User: What surface does this nanobody cover on its target, MLP-like protein 423 from Cryptomeria japonica?

Target: MAHTVSWEAELNVPANQIWKAFENCADIFPKLMPNHFKSIDVLEGDGISPGSVRLIKYGEGFQLATYKLEKIESLDEAKMTATHTVLNGQIMNKYKTYKLTLKVSPGATSATCIVKWIIEYEPAHEGEVAHPENAKETAVHTFKVLEEYLLSNPLPVA

Starting nanobody: EVQLVESGGGLVQPGGSLTLSCAASGSLDSFISMAWYRQAPGKKRELVAEIFFEIKKRYMDSVKGRFTISRDNAKNSVYLQMNSLRAEDTAVYYCAAQDKDGYSPDPSHWGQGTLVTVSS

The predicted pose of the binder on its target:
Amino acid sequence: MAHTVSWEAELNVPANQIWKAFENCADIFPKLMPNHFKSIDVLEGDGISPGSVRLIKYGEGFQLATYKLEKIESLDEAKMTATHTVLNGQIMNKYKTYKLTLKVSPGATSATCIVKWIIEYEPAHEGEVAHPENAKETAVHTFKVLEEYLLSNPLPVA
Amino acid sequence: EVQLVESGGGLVQPGGSLTLSCAASGSLDSFISMAWYRQAPGKKRELVAEIFFEIKKRYMDSVKGRFTISRDNAKNSVYLQMNSLRAEDTAVYYCAAQDKDGYSPDPSHWGQGTLVTVSS
């Protein structure tokens, strides 16, 4: 039985800045958060287009897992929306399917944005309750680190 | 603990070919990647080829187009096909694997090596 949970956060950076950071996550995340993201390697495709496969190796500061293999299912540049599924990783001990959609939109001003993330999942075992309890806090910490970086180091938007 | 056993090394003339084999004592599904390294006398050990899952292969520049890494999950084996061999390919070749469970940047398991000598 499939379930859906979602959260939102407002960040004090323009939407296109956050979106650019997500598009370059394989380079940016390990540099900014090496205790969390040891490396992100693109195994198939360009790393952002549908069909791309990314291998995330976690750092020692992230005790929930050592790796995750994910596939990009869709990317909508105009809506700043992307979806991926998890193909492999310790997280799949709890889930039969796990899909994440990330959407960035303008916030209250042009200097702010709203990041929404939606998790669609099926528990690995029938009848089991398997809420993704750490997904909110993990994402919020990532977004806050990105926010702080981007305020001082705006990315080129051409 | 997983054991890796290499075979297929030997003496070959320049321009020749060899196939190295690496047999694992357990399932290859335990690993993020499997790789071949080599070490020539007096030199540091270097990565030759790596295969991530069954998805991506990468090669050191000097062997691209000449060497091919592959895996056979049914036989728990990884192979290195070496073509157009050159004298500088002379080395002991090691099979290596990186576990899914662990934070180490280095391979978790190593074979004992197989010698490849390319000479007239």

Advisor: It covers a stretch of strands bearing target L43, L55, Y67 and L69, along with the lysines K38 and K57 and a loop running from G59 to T66. The binder's CDR2 lies on the hydrophobic residues, CDR3 follows the loop, and I32 of CDR1 rests against target K57 and Y67. Numbering is sequential along each chain, with no antibody scheme applied. All structures and effects here are computed predictions, plausible but untested by experiment.

User: What happens with K56->V in CDR2?

Advisor: It is predicted to be neutral, so the starting sequence remains the working design. Valine keeps the lysine's contact with target L43 and adds V53. Nearby, binder I55 reaches target L87, while binder F53 trades target L43 and L55 for N88. These gains and losses may simply cancel.

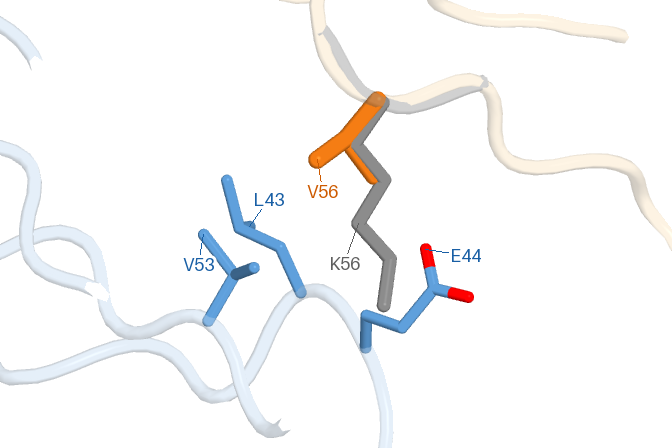
K56->V near target L43, E44 and V53, with the old binder laid onto the new pose, the old side chain gray, the new one orange and target residues blue. In every panel, a dashed line is a polar contact in that particular model; the discussion ignores those that don't recur across predictions.

User: What about I55->V in CDR2, together with Y103->F and S104->N in CDR3?

Advisor: This variant is a poorer predicted binder, and the model cannot place it reliably. Beforehand, binder I55 touches target L43, S104 grazes target K38, and Y103 hydrogen-bonds to the backbone of target F62 and A65. Phenylalanine lacks the hydroxyl for those bonds, but any of the substitutions could be responsible.

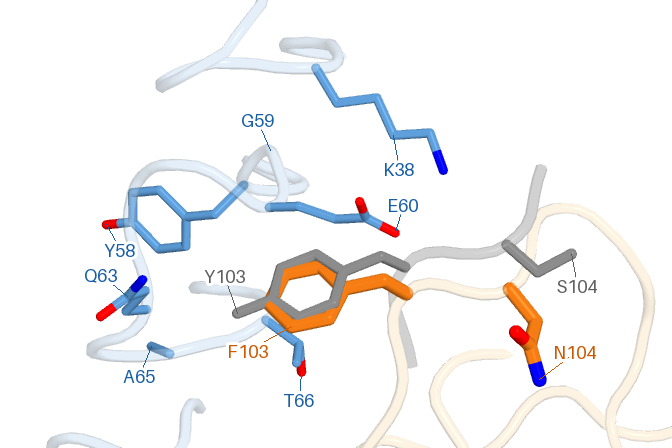
Y103->F and S104->N with target K38, Y58 and loop residues including E60, A65 and T66.

User: How does I55->P fare?

Advisor: The calculation strongly disfavors it. The isoleucine rests on target L43, whereas the proline variant has no dependable binding position. Proline restricts the backbone and removes its amide hydrogen, so it may distort CDR2.

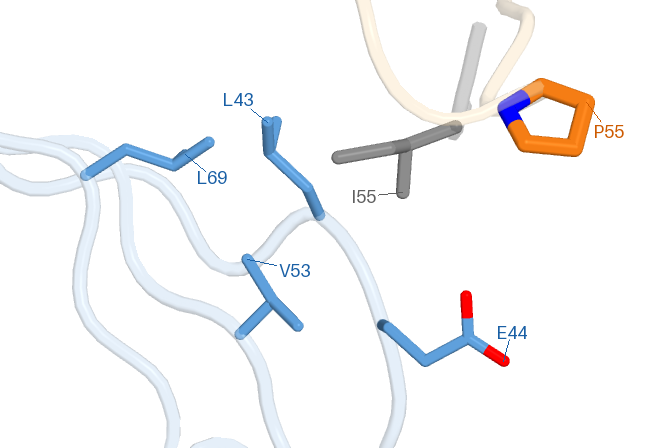
I55->P, with the variant laid onto the earlier design's pose, near target L43, E44, V53 and L69.

User: And F52->M, also in CDR2?

Advisor: The predicted effect is neutral, and the working design keeps F52. Methionine covers target L43 and L55 as the ring does, and also reaches D41, suggesting that a flexible hydrophobic chain can serve here. Salt bridges form from binder E50 to target K57 and from binder R58 to target D41. However, R58 also nears the like charge of K57, and binder I32, F53 and K100 give up contacts.

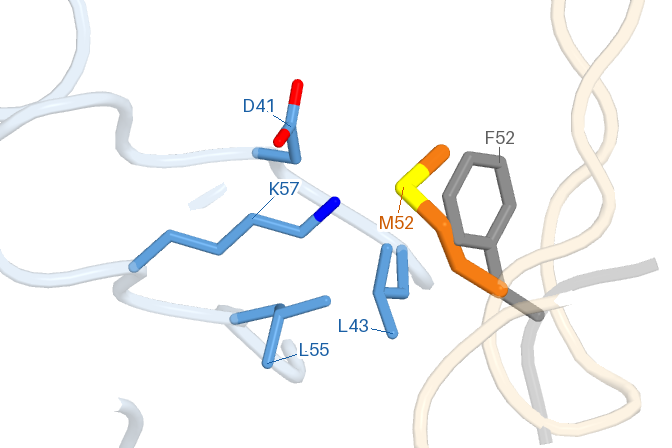
F52->M beside target D41, L43, L55 and K57.

User: What does Y103->H do?

Advisor: It comes out neutral in the calculation and is not carried forward. Like tyrosine, histidine lies against target G59, E60 and T66 and hydrogen-bonds to the backbone of F62 and A65. It loses target Y58 but adds a bond to the G59 backbone. Either ring can donate a hydrogen bond, which may be what this loop needs.

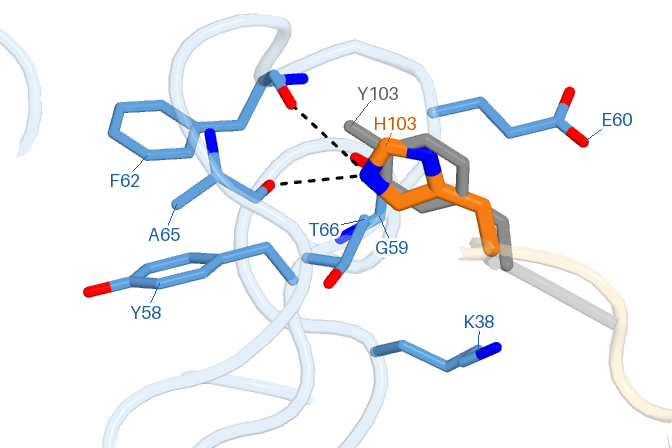
Y103->H among target K38, Y58, G59, E60, F62, A65 and T66.

User: What is the effect of F53->V in CDR2?

Advisor: It is predicted to be highly deleterious. The phenylalanine spans target L43, L55, Y67 and L69, and with valine the model finds no convincing complex. Valine is hydrophobic too, but probably too short to cover so broad a patch.

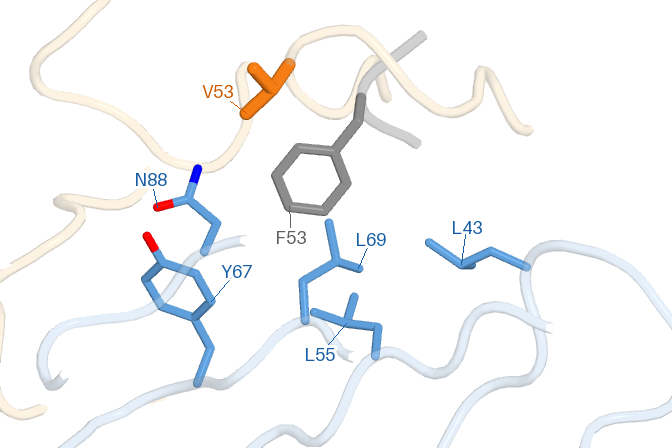
F53->V with target L43, L55, Y67, L69 and N88.

User: How about G102->T in CDR3?

Advisor: This is a far better predicted binder, and it becomes the working design. Glycine and threonine both only brush target T66, although binder K56 gains a hydrogen bond to the backbone of target V42. The local contacts do not explain so large a gain. Threonine might help by limiting the flexibility of CDR3.

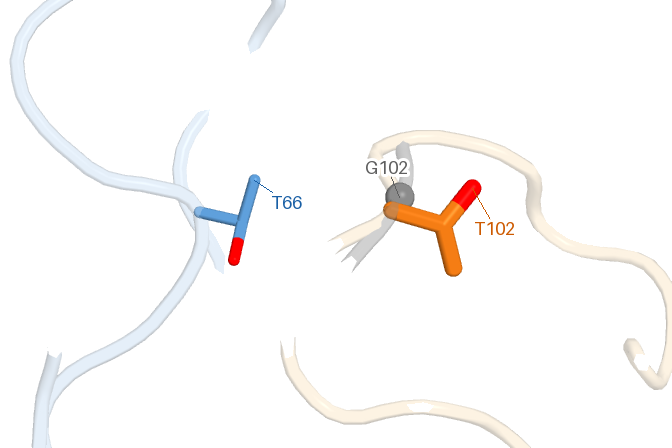
G102->T next to target T66.

User: And P105->D in the same loop?

Advisor: It is predicted to stabilize the complex, and it joins T102 in the working design. Proline hardly reaches target K38, whereas aspartate forms a salt bridge with it. Placing a negative charge beside that lysine is the likely source of the gain.

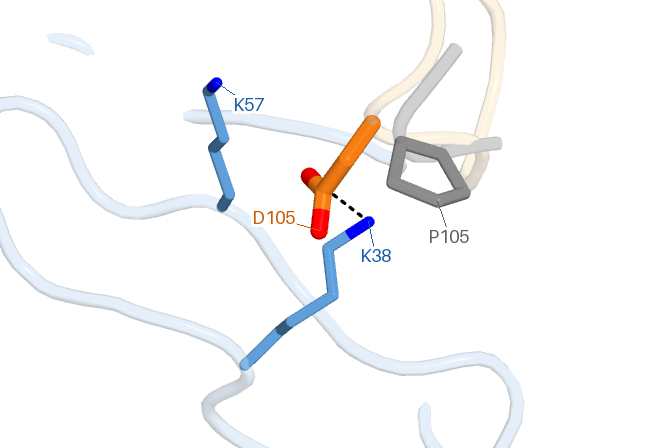
P105->D with target K38 and K57.

User: What if I55->V is combined with Q98->W and K100->S in CDR3?

Advisor: The combination is heavily disfavored by the calculation, leaving no trustworthy pose. In the working design, I55 touches target L43 and Q98 hydrogen-bonds to target K57, while K100 lies on target Y67 and bonds to N88. Serine lacks lysine's reach and tryptophan may crowd its neighbors, but their effects cannot be separated from the valine's.

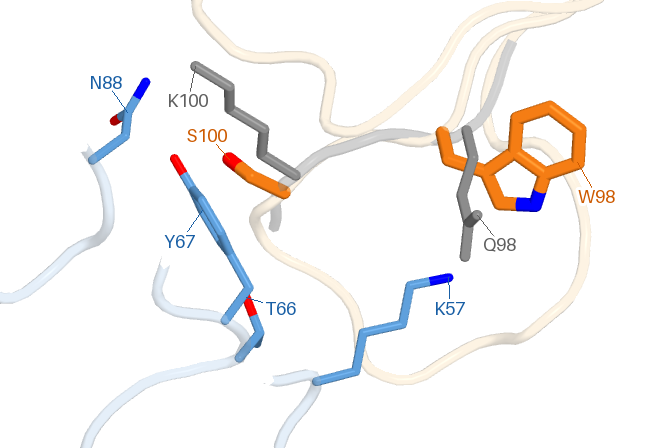
K100->S and Q98->W near target K57, T66, Y67 and N88.

User: What comes of I55->W?

Advisor: The result is a poorer predicted binder. Tryptophan keeps target L43 and extends to E44 and V53, yet binder F53 loses target L43 and binder K56 loses its bond to target V42. The bulky ring seems to make its extra contacts at its neighbors' expense.

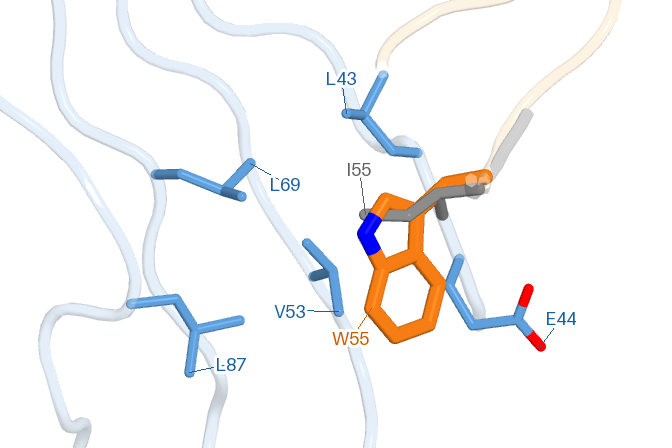
I55->W among target L43, E44, V53, L69 and L87.

User: How does F52->D compare with the working design?

Advisor: It is predicted to destabilize the complex greatly. Aspartate still touches target L43, as phenylalanine does, while binder F53 slips off that leucine. Since methionine is tolerated here, the likely problem is the cost of stripping water from a charged group to set it against a hydrophobic surface.

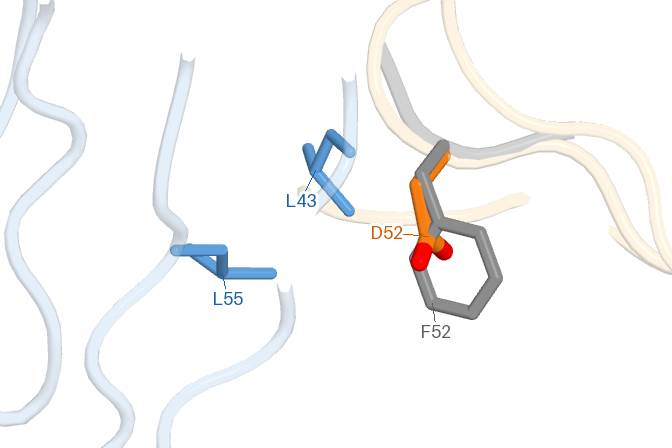
F52->D beside target L43 and L55.

User: And D105->Y?

Advisor: The calculation disfavors it. Tyrosine leans on target K38 and hydrogen-bonds to its backbone, but the salt bridge is gone. Among other shifts, binder I32 leaves target K57 and binder K100 loses its bond to target N88. Charge pairing appears to be worth more here than added bulk.

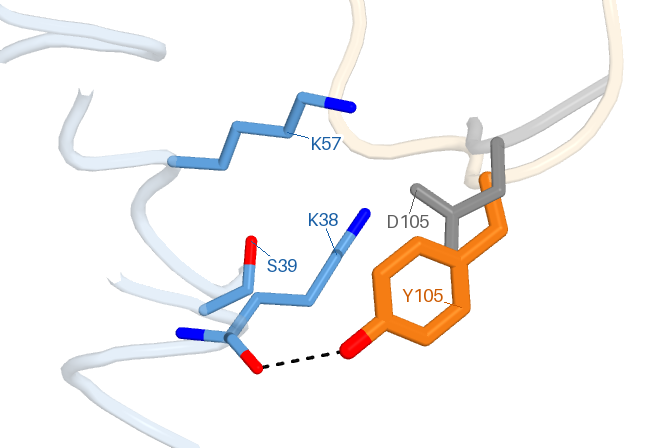
D105->Y with target K38, S39 and K57.

User: What does K100->A do?

Advisor: It is predicted to be deleterious. Alanine preserves the backbone hydrogen bond to target T66 and still touches Y67, but cannot bond to N88 as lysine does. Binder F53 also loses target L43. A new salt bridge from binder D105 to target K57 apparently fails to compensate.

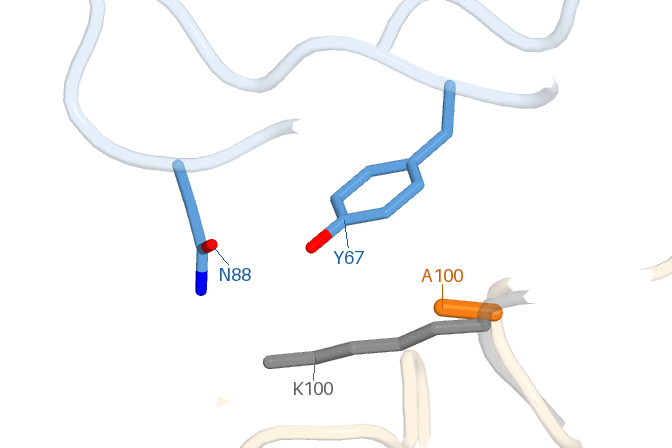
K100->A near target Y67 and N88.

User: What about T102->Y?

Advisor: That gives a much poorer predicted binder. Tyrosine, like threonine, only skims target T66. Elsewhere, binder D105 switches its salt bridge from target K38 to K57, binder I32 gains target L55, and the K100 backbone bonds to target Q90. The large ring may rearrange CDR3, though these contacts do not clearly account for the size of the loss.

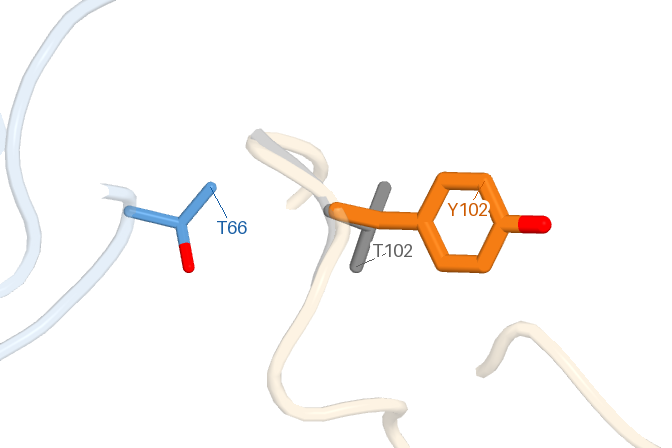
T102->Y next to target T66.

User: How do D101->K, Y103->F and D105->Y behave together in CDR3?

Advisor: They are predicted to be strongly deleterious. Binder position 101 loses its hydrogen bond to target Q90. Phenylalanine at 103 keeps the tyrosine's packing but not its bonds to the backbone of target F62 and A65. Tyrosine at 105 contacts target K38 and S39 with no salt bridge. D105->Y is less damaging alone, so the other substitutions probably add to the cost, in unknown shares.

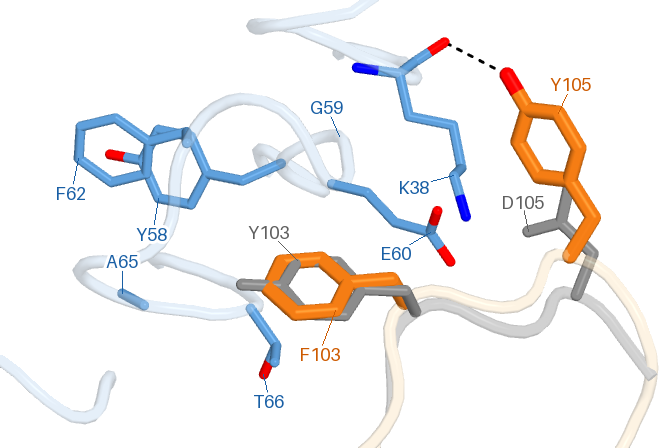
Y103->F and D105->Y with target K38, Y58 and loop residues including F62 and A65.

User: What about F52->I and R58->K in CDR2, with Q98->L in CDR3?

Advisor: This set is predicted to be beneficial, and all three enter the working design. Isoleucine maintains the contact with target L43, and neither residue at binder position 58 steadily touches the target. Leucine gives up the glutamine's hydrogen bond to target K57, which now pairs with binder D105, while binder I55 gains target L69. These new contacts may explain the benefit, but no single substitution can be credited.

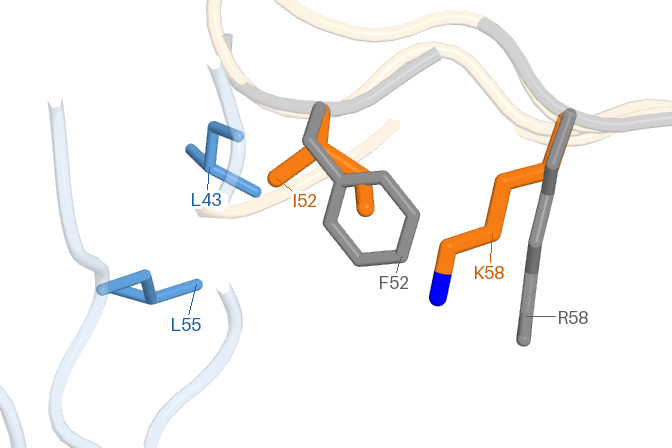
F52->I and R58->K with target L43 and L55.

User: How does K100->L fare?

Advisor: It is disfavored by the calculation. Leucine retains the backbone bond to target T66 and the packing against Y67, losing only the hydrogen bond to N88. Alanine loses that bond too, which suggests that lysine's polar tip matters and a hydrophobic chain alone cannot replace it.

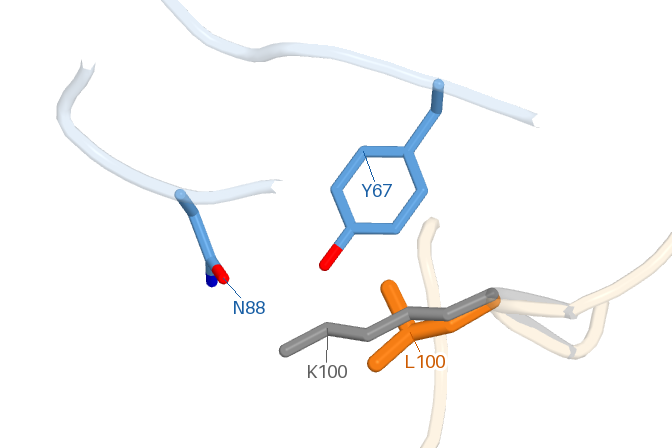
K100->L beside target Y67 and N88.

User: And I32->L in CDR1, with I52->T and F53->I in CDR2?

Advisor: Together they are predicted to destabilize the complex severely, and no reliable arrangement emerges. In the working design, I32 meets target K57 and Y67, I52 meets target L43, and F53 covers target L55, Y67, L69 and N88. Removing the ring is a plausible cause, given F53->V, but this variant does not isolate it.

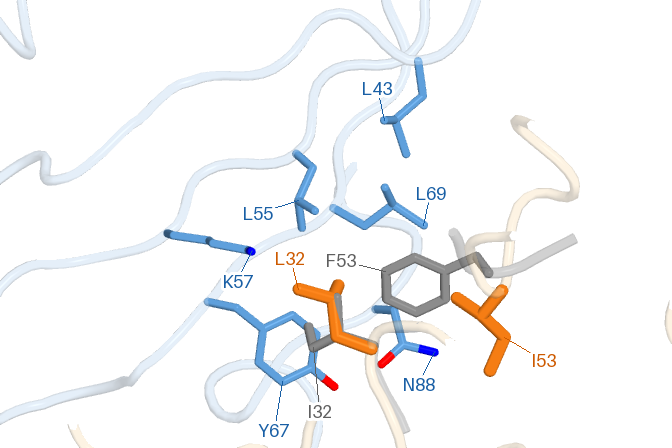
F53->I and I32->L, with the variant laid onto the earlier design's pose, near target L43, L55, K57, Y67, L69 and N88.

User: Which design ranks best overall?

Advisor: The one carrying F52->I, R58->K, Q98->L, G102->T and P105->D. It is a far better predicted binder than the starting nanobody, and its interface is modelled with confidence.

Final nanobody: EVQLVESGGGLVQPGGSLTLSCAASGSLDSFISMAWYRQAPGKKRELVAEIIFEIKKKYMDSVKGRFTISRDNAKNSVYLQMNSLRAEDTAVYYCAALDKDTYSDDPSHWGQGTLVTVSS

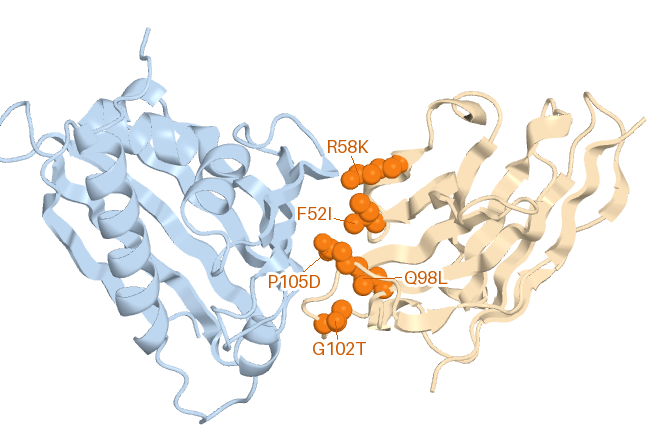
The whole final complex, with the target pale blue, the binder pale orange and the side chains that differ from the start as orange spheres.

User: So what does this target want from a binder?

Advisor: On the patch formed by target L43, L55, Y67 and L69, the predictions favor hydrophobic side chains of suitable size: an aromatic ring at binder position 53, a nonpolar residue at 52 and isoleucine at 55. They disfavor valine at 53, aspartate at 52, and proline or tryptophan at 55.

In CDR3, they favor well-matched polar groups. These are lysine at 100 to reach target N88, a hydrogen-bonding ring such as tyrosine or histidine at 103 for the target loop's backbone, and aspartate at 105 to pair with target K38 and K57. Binder I32 and D101 also contact the target, though neither is varied alone. Threonine is preferred at 102 over glycine or tyrosine despite scarcely meeting the target, so loop shape probably counts as well. By these predictions, a designer should avoid a bulky ring at 102 and avoid trading the polar contacts at 100 and 105 for plain packing.